Recognition of a cyanobacterial DUF1818 protein by a minibinder

An exposed β-strand beside a helix poses a double problem of recognition. The strand offers backbone hydrogen bonds to a partner in the proper register, while the surrounding side chains mix nonpolar surface with amides and charges that are costly to strip of water. Such a site occurs on the target considered here, a DUF1818 domain-containing protein from Cyanobacteriota.

The target sequence is: MKQKVLEGNGWRLGWNPEADNFRGLIAGPDWALELTAAELKDFCRLARQLDSTMNAMTVQLVDEERLSCEQETQIVWLEAEGFPTCYGLRFILLTGRKCEGEWPPDVVPQLISALDQLPFRDL

The starting minibinder, of 68 residues, is: GEYNIIKIRIRIDRPKDRGPSDGLLLPVPFLLNNGKEIILNIEFERVPDDDPDYVSYEAEQTVDLDAQ

Here is the predicted structure of the unmutated complex.
Amino acid sequence: MKQKVLEGNGWRLGWNPEADNFRGLIAGPDWALELTAAELKDFCRLARQLDSTMNAMTVQLVDEERLSCEQETQIVWLEAEGFPTCYGLRFILLTGRKCEGEWPPDVVPQLISALDQLPFRDL
Amino acid sequence: GEYNIIKIRIRIDRPKDRGPSDGLLLPVPFLLNNGKEIILNIEFERVPDDDPDYVSYEAEQTVDLDAQ
């Protein structure tokens, strides 16, 4: 046993170390994308960093200010948009595949929390 | 390319013009790969916005997540 799929309402995260190329999976309410290990690793790293940045901006902003924060590596682009404690997340692959997806704000907190359950030694 | 280097862009939309006419300088914390938090003083520039009820500011940074 090596395969792991985590899921909640409106999201899934998958890891299959037995796959040849696309060992990762991210999914939203009505879409799913297969990812390489490197793509999934970058997604996880950027998602954690964005969540940290969004939450930290709570003390910098006044009420009703809207915040958009985007980060990218060479292969993954990720954007948080909304408010520090209530934001949606959008994903774009920067590699040759034109793949993108998004999660609405009510999905994002559980998705972020689930990232810690992925086995890092297999990534 | 450094795998620890990321490009960051931040945009703030304020409901009304309350800031300086040319920009903002805000301390923004970032979480490094080693678990430490650093604070960068980021200069935001005022940018055009289509919504007349808002004033918008943007900043762009390159961050080394392995920096000390």

All structures are predicted, and changes in binding are scored by a computational model rather than measured.

The binder's first strand pairs through K7, R9, R11 and D13 with the backbone of target E72, E70, S68 and R66. Its second strand runs along the target helix from Q49 to Q60. Each mutant derives from the running best, initially this design, and is compared with it.

The mutant R11→Y, I12→E is a poorer predicted binder. In the first strand, position 11 loses its backbone pairing with target S68, and position 12 exchanges nonpolar contact with target L61 for a salt bridge to target R45 in a different pose. A carboxylate probably suits the original leucine neighbourhood poorly, although the mutations cannot be separated.

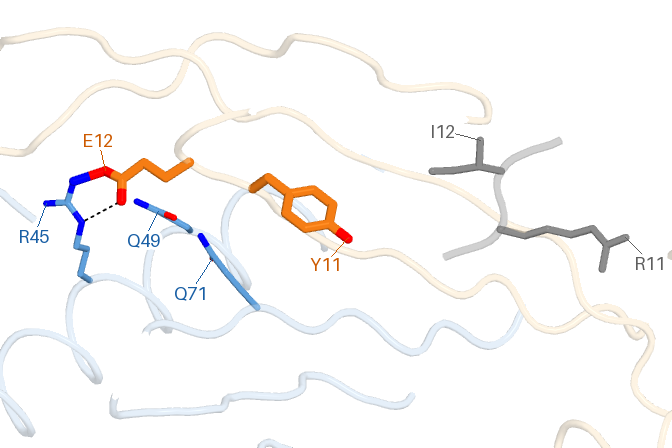
I12→E and R11→Y near target R45, Q49 and Q71, with the old binder laid onto the new pose (old side chains gray, new orange, target blue). Here and below, any dashes link polar atoms that lie close in one sampled model; the discussion ignores those that don't recur across predictions.

With R9→E, D13→N and N33→Q, predicted affinity falls. Strand pairing survives, but the salt bridge from binder R9 to target E70 gives way to neighbouring negative charges, the likeliest cause. Binder N13 retains the backbone bond to target R66, and loop residue 33 still only grazes target R45.

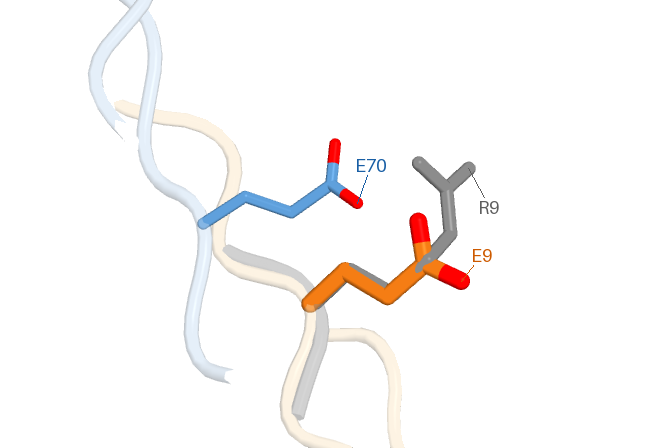
R9→E beside target E70.

The combination K7→Y, R11→L, F30→S is inferior by the score. The first strand stays paired, with Y7 adding contact to target E70. In the second, S30 forms a backbone hydrogen bond to target T53, but P29 leaves target A56 and L31 loses its bond to target Q49. These losses may outweigh the gains.

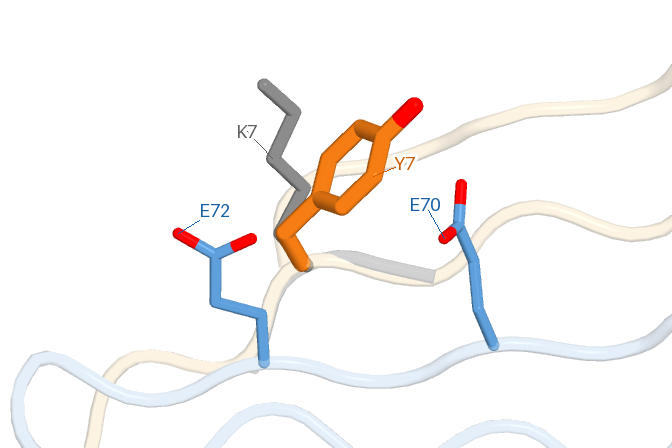
K7→Y with target E70 and E72.

Introducing P27→F and D49→H improves the modelled interface, and this mutant becomes the running best. Second-strand F27 rests against target Q60, as proline did, and adds a backbone hydrogen bond to it. Binder I6 and I10 also reach target L46 and M57. Replacing proline frees a backbone NH and relaxes the chain, a plausible explanation given that binder loop residue 49 makes no lasting contact.

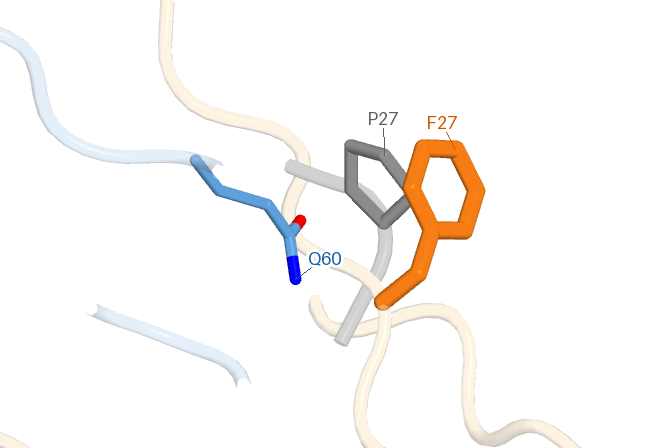
P27→F beside target Q60.

Together, R9→A, R14→H and F30→E are expected to reduce affinity greatly. Binder A9 remains paired with target E70, but H14 offers target E65 a hydrogen bond in place of a salt bridge, and E30 gives up the ring's packing against target Q49. The pose shifts. Removing positive charge near an acidic strand and nonpolar surface along the helix could both contribute.

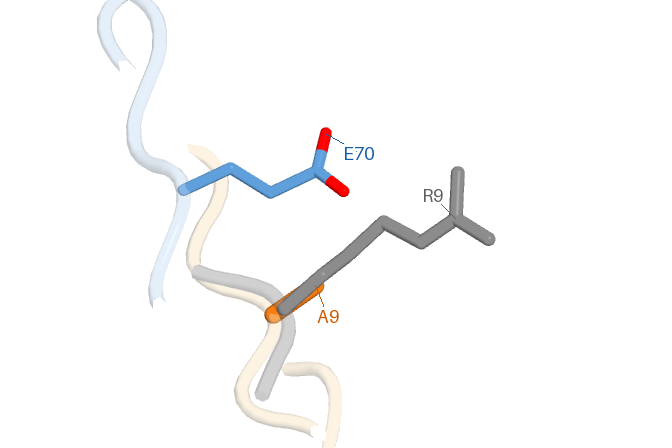
R9→A beside target E70.

The mutant Y3→E, I6→V, P20→K is superior by the score and is carried forward. Binder loop residue 3 largely withdraws from target Q74, the smaller V6 still lies against target L46 and Q71, and loop residue 20 has no persistent partner. The contacts do not explain the gain.

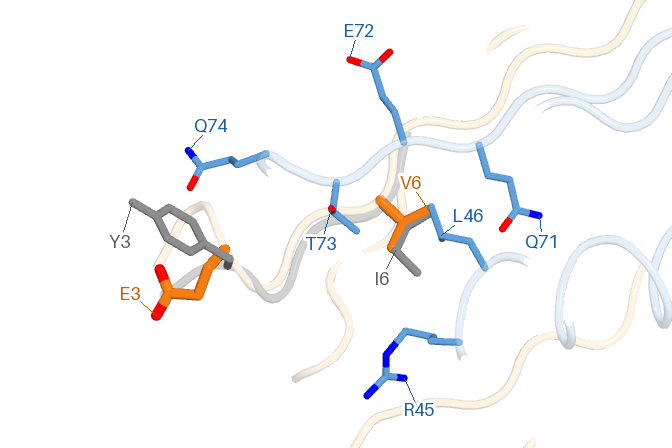
I6→V and Y3→E among target R45, L46 and Q71 to Q74.

After E3→Q, D13→V and N33→Q, predicted affinity is essentially unchanged, and the running best stands. Binder residue 3 remains peripheral, and Q33 conserves the amide and the hydrogen bond that N33 now makes to target R45. V13 still pairs with target R66, an interaction that needs only backbone atoms.

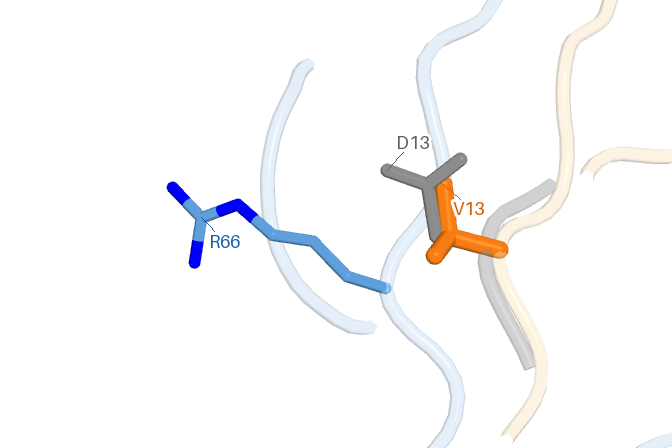
D13→V beside target R66.

The set E2→D, D13→N, L31→E is equivalent by the score and is not retained. The shorter D2, near the binder's amino terminus, loses a hydrogen bond to target Q74. Positions 13 and 31 keep their backbone bonds to target R66 and Q49, which may explain their tolerance of altered charge.

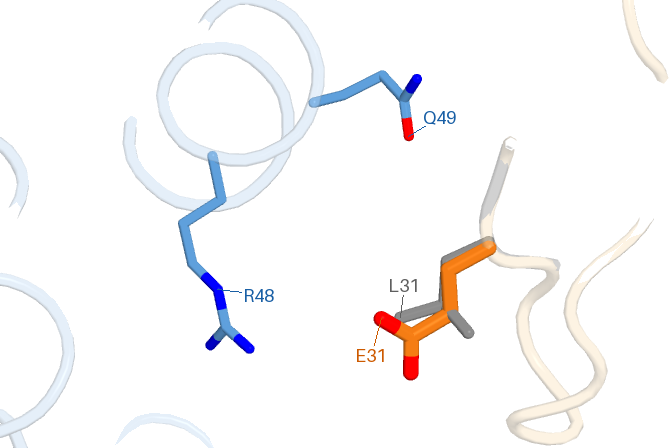
L31→E near target R48 and Q49.

With the reversions E3→Y, V6→I and F27→P, the modelled interface deteriorates sharply. Proline loses the backbone bond to target Q60, and nearby binder L26 and P29 lose their interactions with target L61 and Q49. Y3 finds target D42 without making up the deficit. The earlier gains thus seem to lie among these positions rather than at binder 20 or 49.

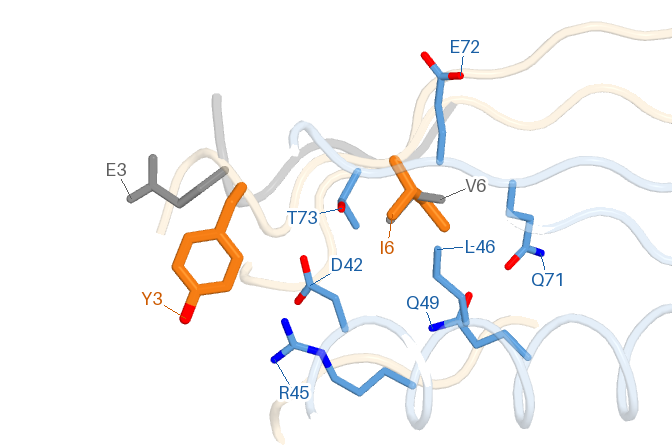
V6→I and E3→Y with target residues including D42, L46, Q71 and E72.

Combining E3→T, L26→Y and F30→T gives a much poorer predicted binder. In the second strand, L26 lies against target M57, Q60 and L61, whereas tyrosine merely brushes Q60. T30 loses the packing against target Q49. Although T3 gains contacts around target D42 and R45, loosening along the helix appears to dominate.

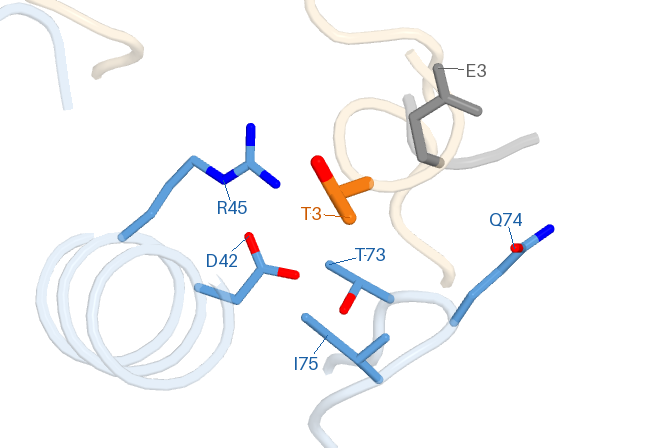
E3→T among target D42, R45, T73, Q74 and I75.

For I12→V, P15→R and F44→L, predicted affinity rises, making this the running best. Binder V12 keeps contact with target L61 while releasing target E65 and L67. Neither R15, which gives up proline's contact with target E64, nor third-strand L44 engages the target steadily. The benefit may be indirect, since binder R18 now forms a salt bridge with target E65 and binder P29 meets target A56.

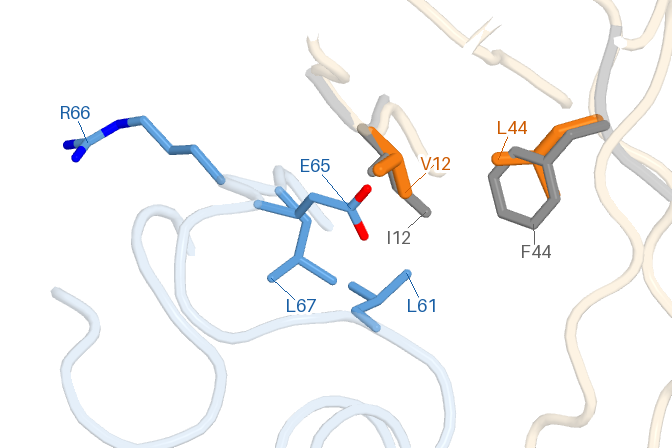
I12→V and F44→L with target L61, E65, R66 and L67.

The mutant E3→Q, I10→K, F27→M is inferior by the score. Binder K10 still touches target C69 but brings a charge to a nonpolar contact. M27 keeps the backbone bond to target Q60 without the ring's packing, and N33 loses its bond to target R45. Any of these could be costly, while residue 3 remains marginal.

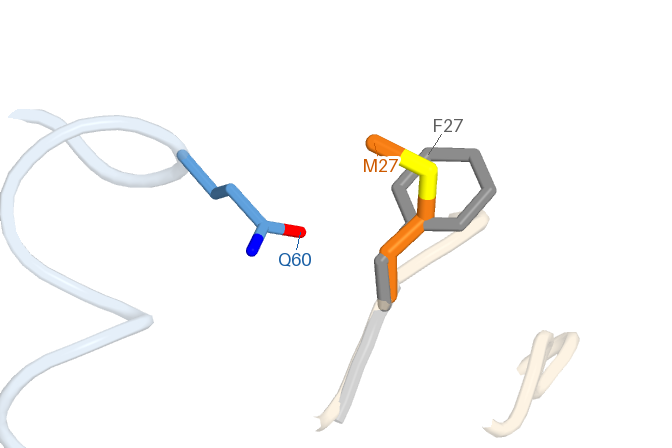
F27→M beside target Q60.

The pair D13→G, L31→Y leaves predicted affinity about level. Both strand positions preserve their backbone bonds, to target R66 and Q49. Binder R11 gains salt bridges with target E70 and E79 to no net advantage, perhaps because exposed ion pairs barely repay their desolvation.

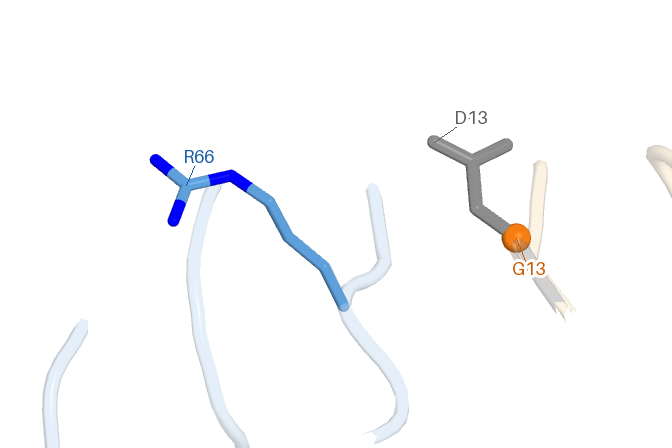
D13→G beside target R66.

Making I5→E and D13→E yields a comparable predicted binder. First-strand residue 5 only skims target E72 and T73 in either form, and E13 maintains the pairing with target R66. Both carboxylates can presumably remain hydrated.

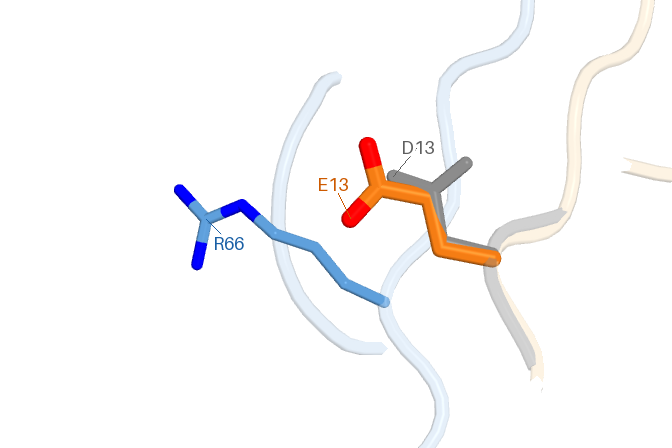
D13→E beside target R66.

The mutations I10→Y, F30→S and N33→I are expected to reduce affinity substantially. Y10 stays against target C69, but S30 and I33 disengage from target Q49 and R45. Binder P29 and L31 also lose their backbone bonds to target Q49, and the salt bridge from binder R18 disappears. The pattern suggests that the end of the second strand peels from the helix.

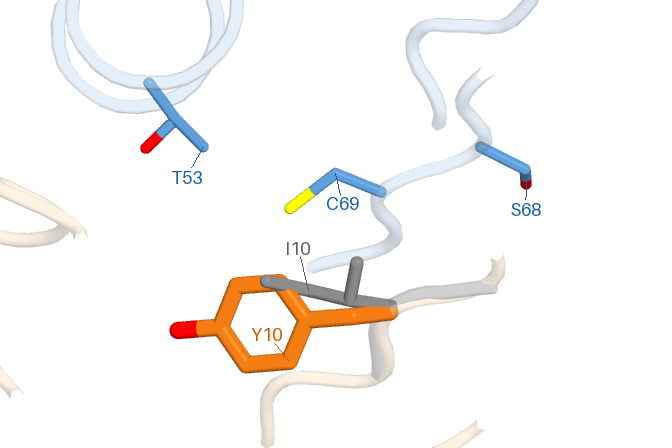
I10→Y among target T53, S68 and C69.

With D13→E and I39→T, the modelled interface neither improves nor deteriorates appreciably. Backbone pairing to target R66 again persists, and binder position 39, in the third strand, has no stable target contact with either side chain.

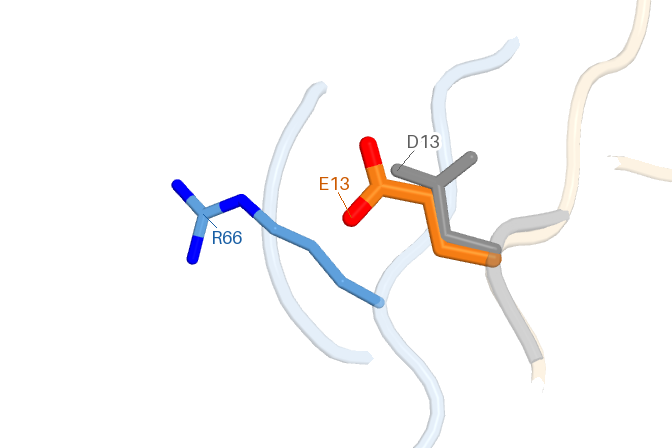
D13→E with target R66.

The mutant I5→L, L31→T is on a par with the running best by the score. Binder L5 remains at the fringe, near target E72 and T73. T31 keeps its backbone bond to target Q49 and also bonds to target R45, without evident benefit.

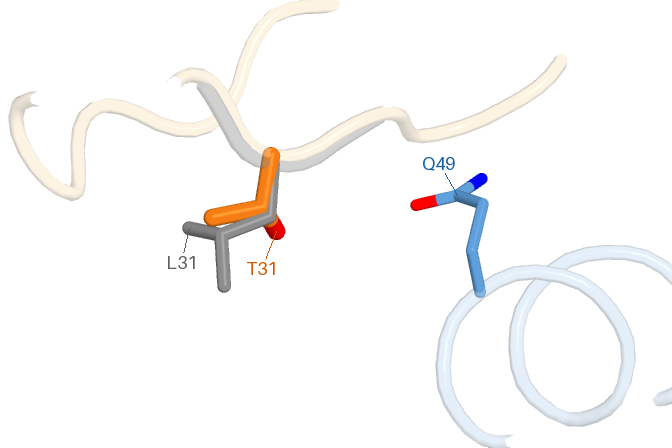
L31→T beside target Q49.

The best design overall carries Y3→E, I6→V, I12→V, P15→R, P20→K, P27→F, F44→L and D49→H. It is a far better predicted binder than the start, and its interface is modelled with confidence.

Its sequence is: GEENIVKIRIRVDRRKDRGKSDGLLLFVPFLLNNGKEIILNIELERVPHDDPDYVSYEAEQTVDLDAQ

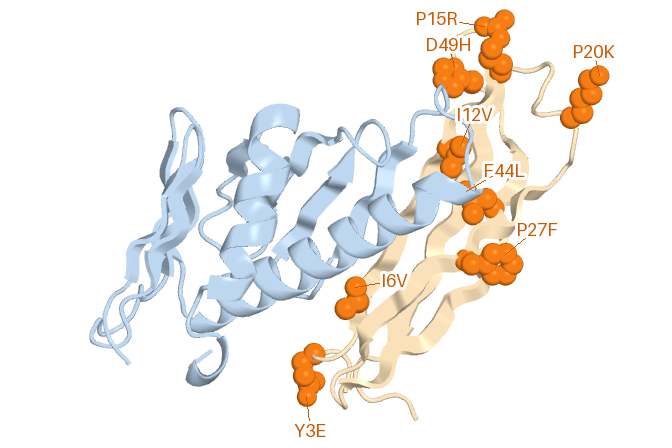
The final complex, with the target pale blue, the binder pale orange and side chains that differ from the start as orange spheres.

The predictions favor a binder that pairs through positions 7, 9, 11 and 13 with the target strand and places aliphatic side chains at 6, 8, 10 and 12, against target Q71, C69 and L61. Arginines at binder 9, 14 and 18 complement target E70 and E65. Along the helix, the favored binder has leucine at 26, phenylalanines at 27 and 30 against target Q60 and Q49, and an amide at 33 for target R45. Binder positions 5, 13 and 31 accept varied side chains.

The predictions argue against an acid at binder 9 or 12, lysine or tyrosine at 10, tyrosine at 26, proline at 27 and small polar or acidic residues at 30. Each appears only alongside other mutations, so these cautions are inferences, but every mutant that replaces binder F30 is a poorer predicted binder.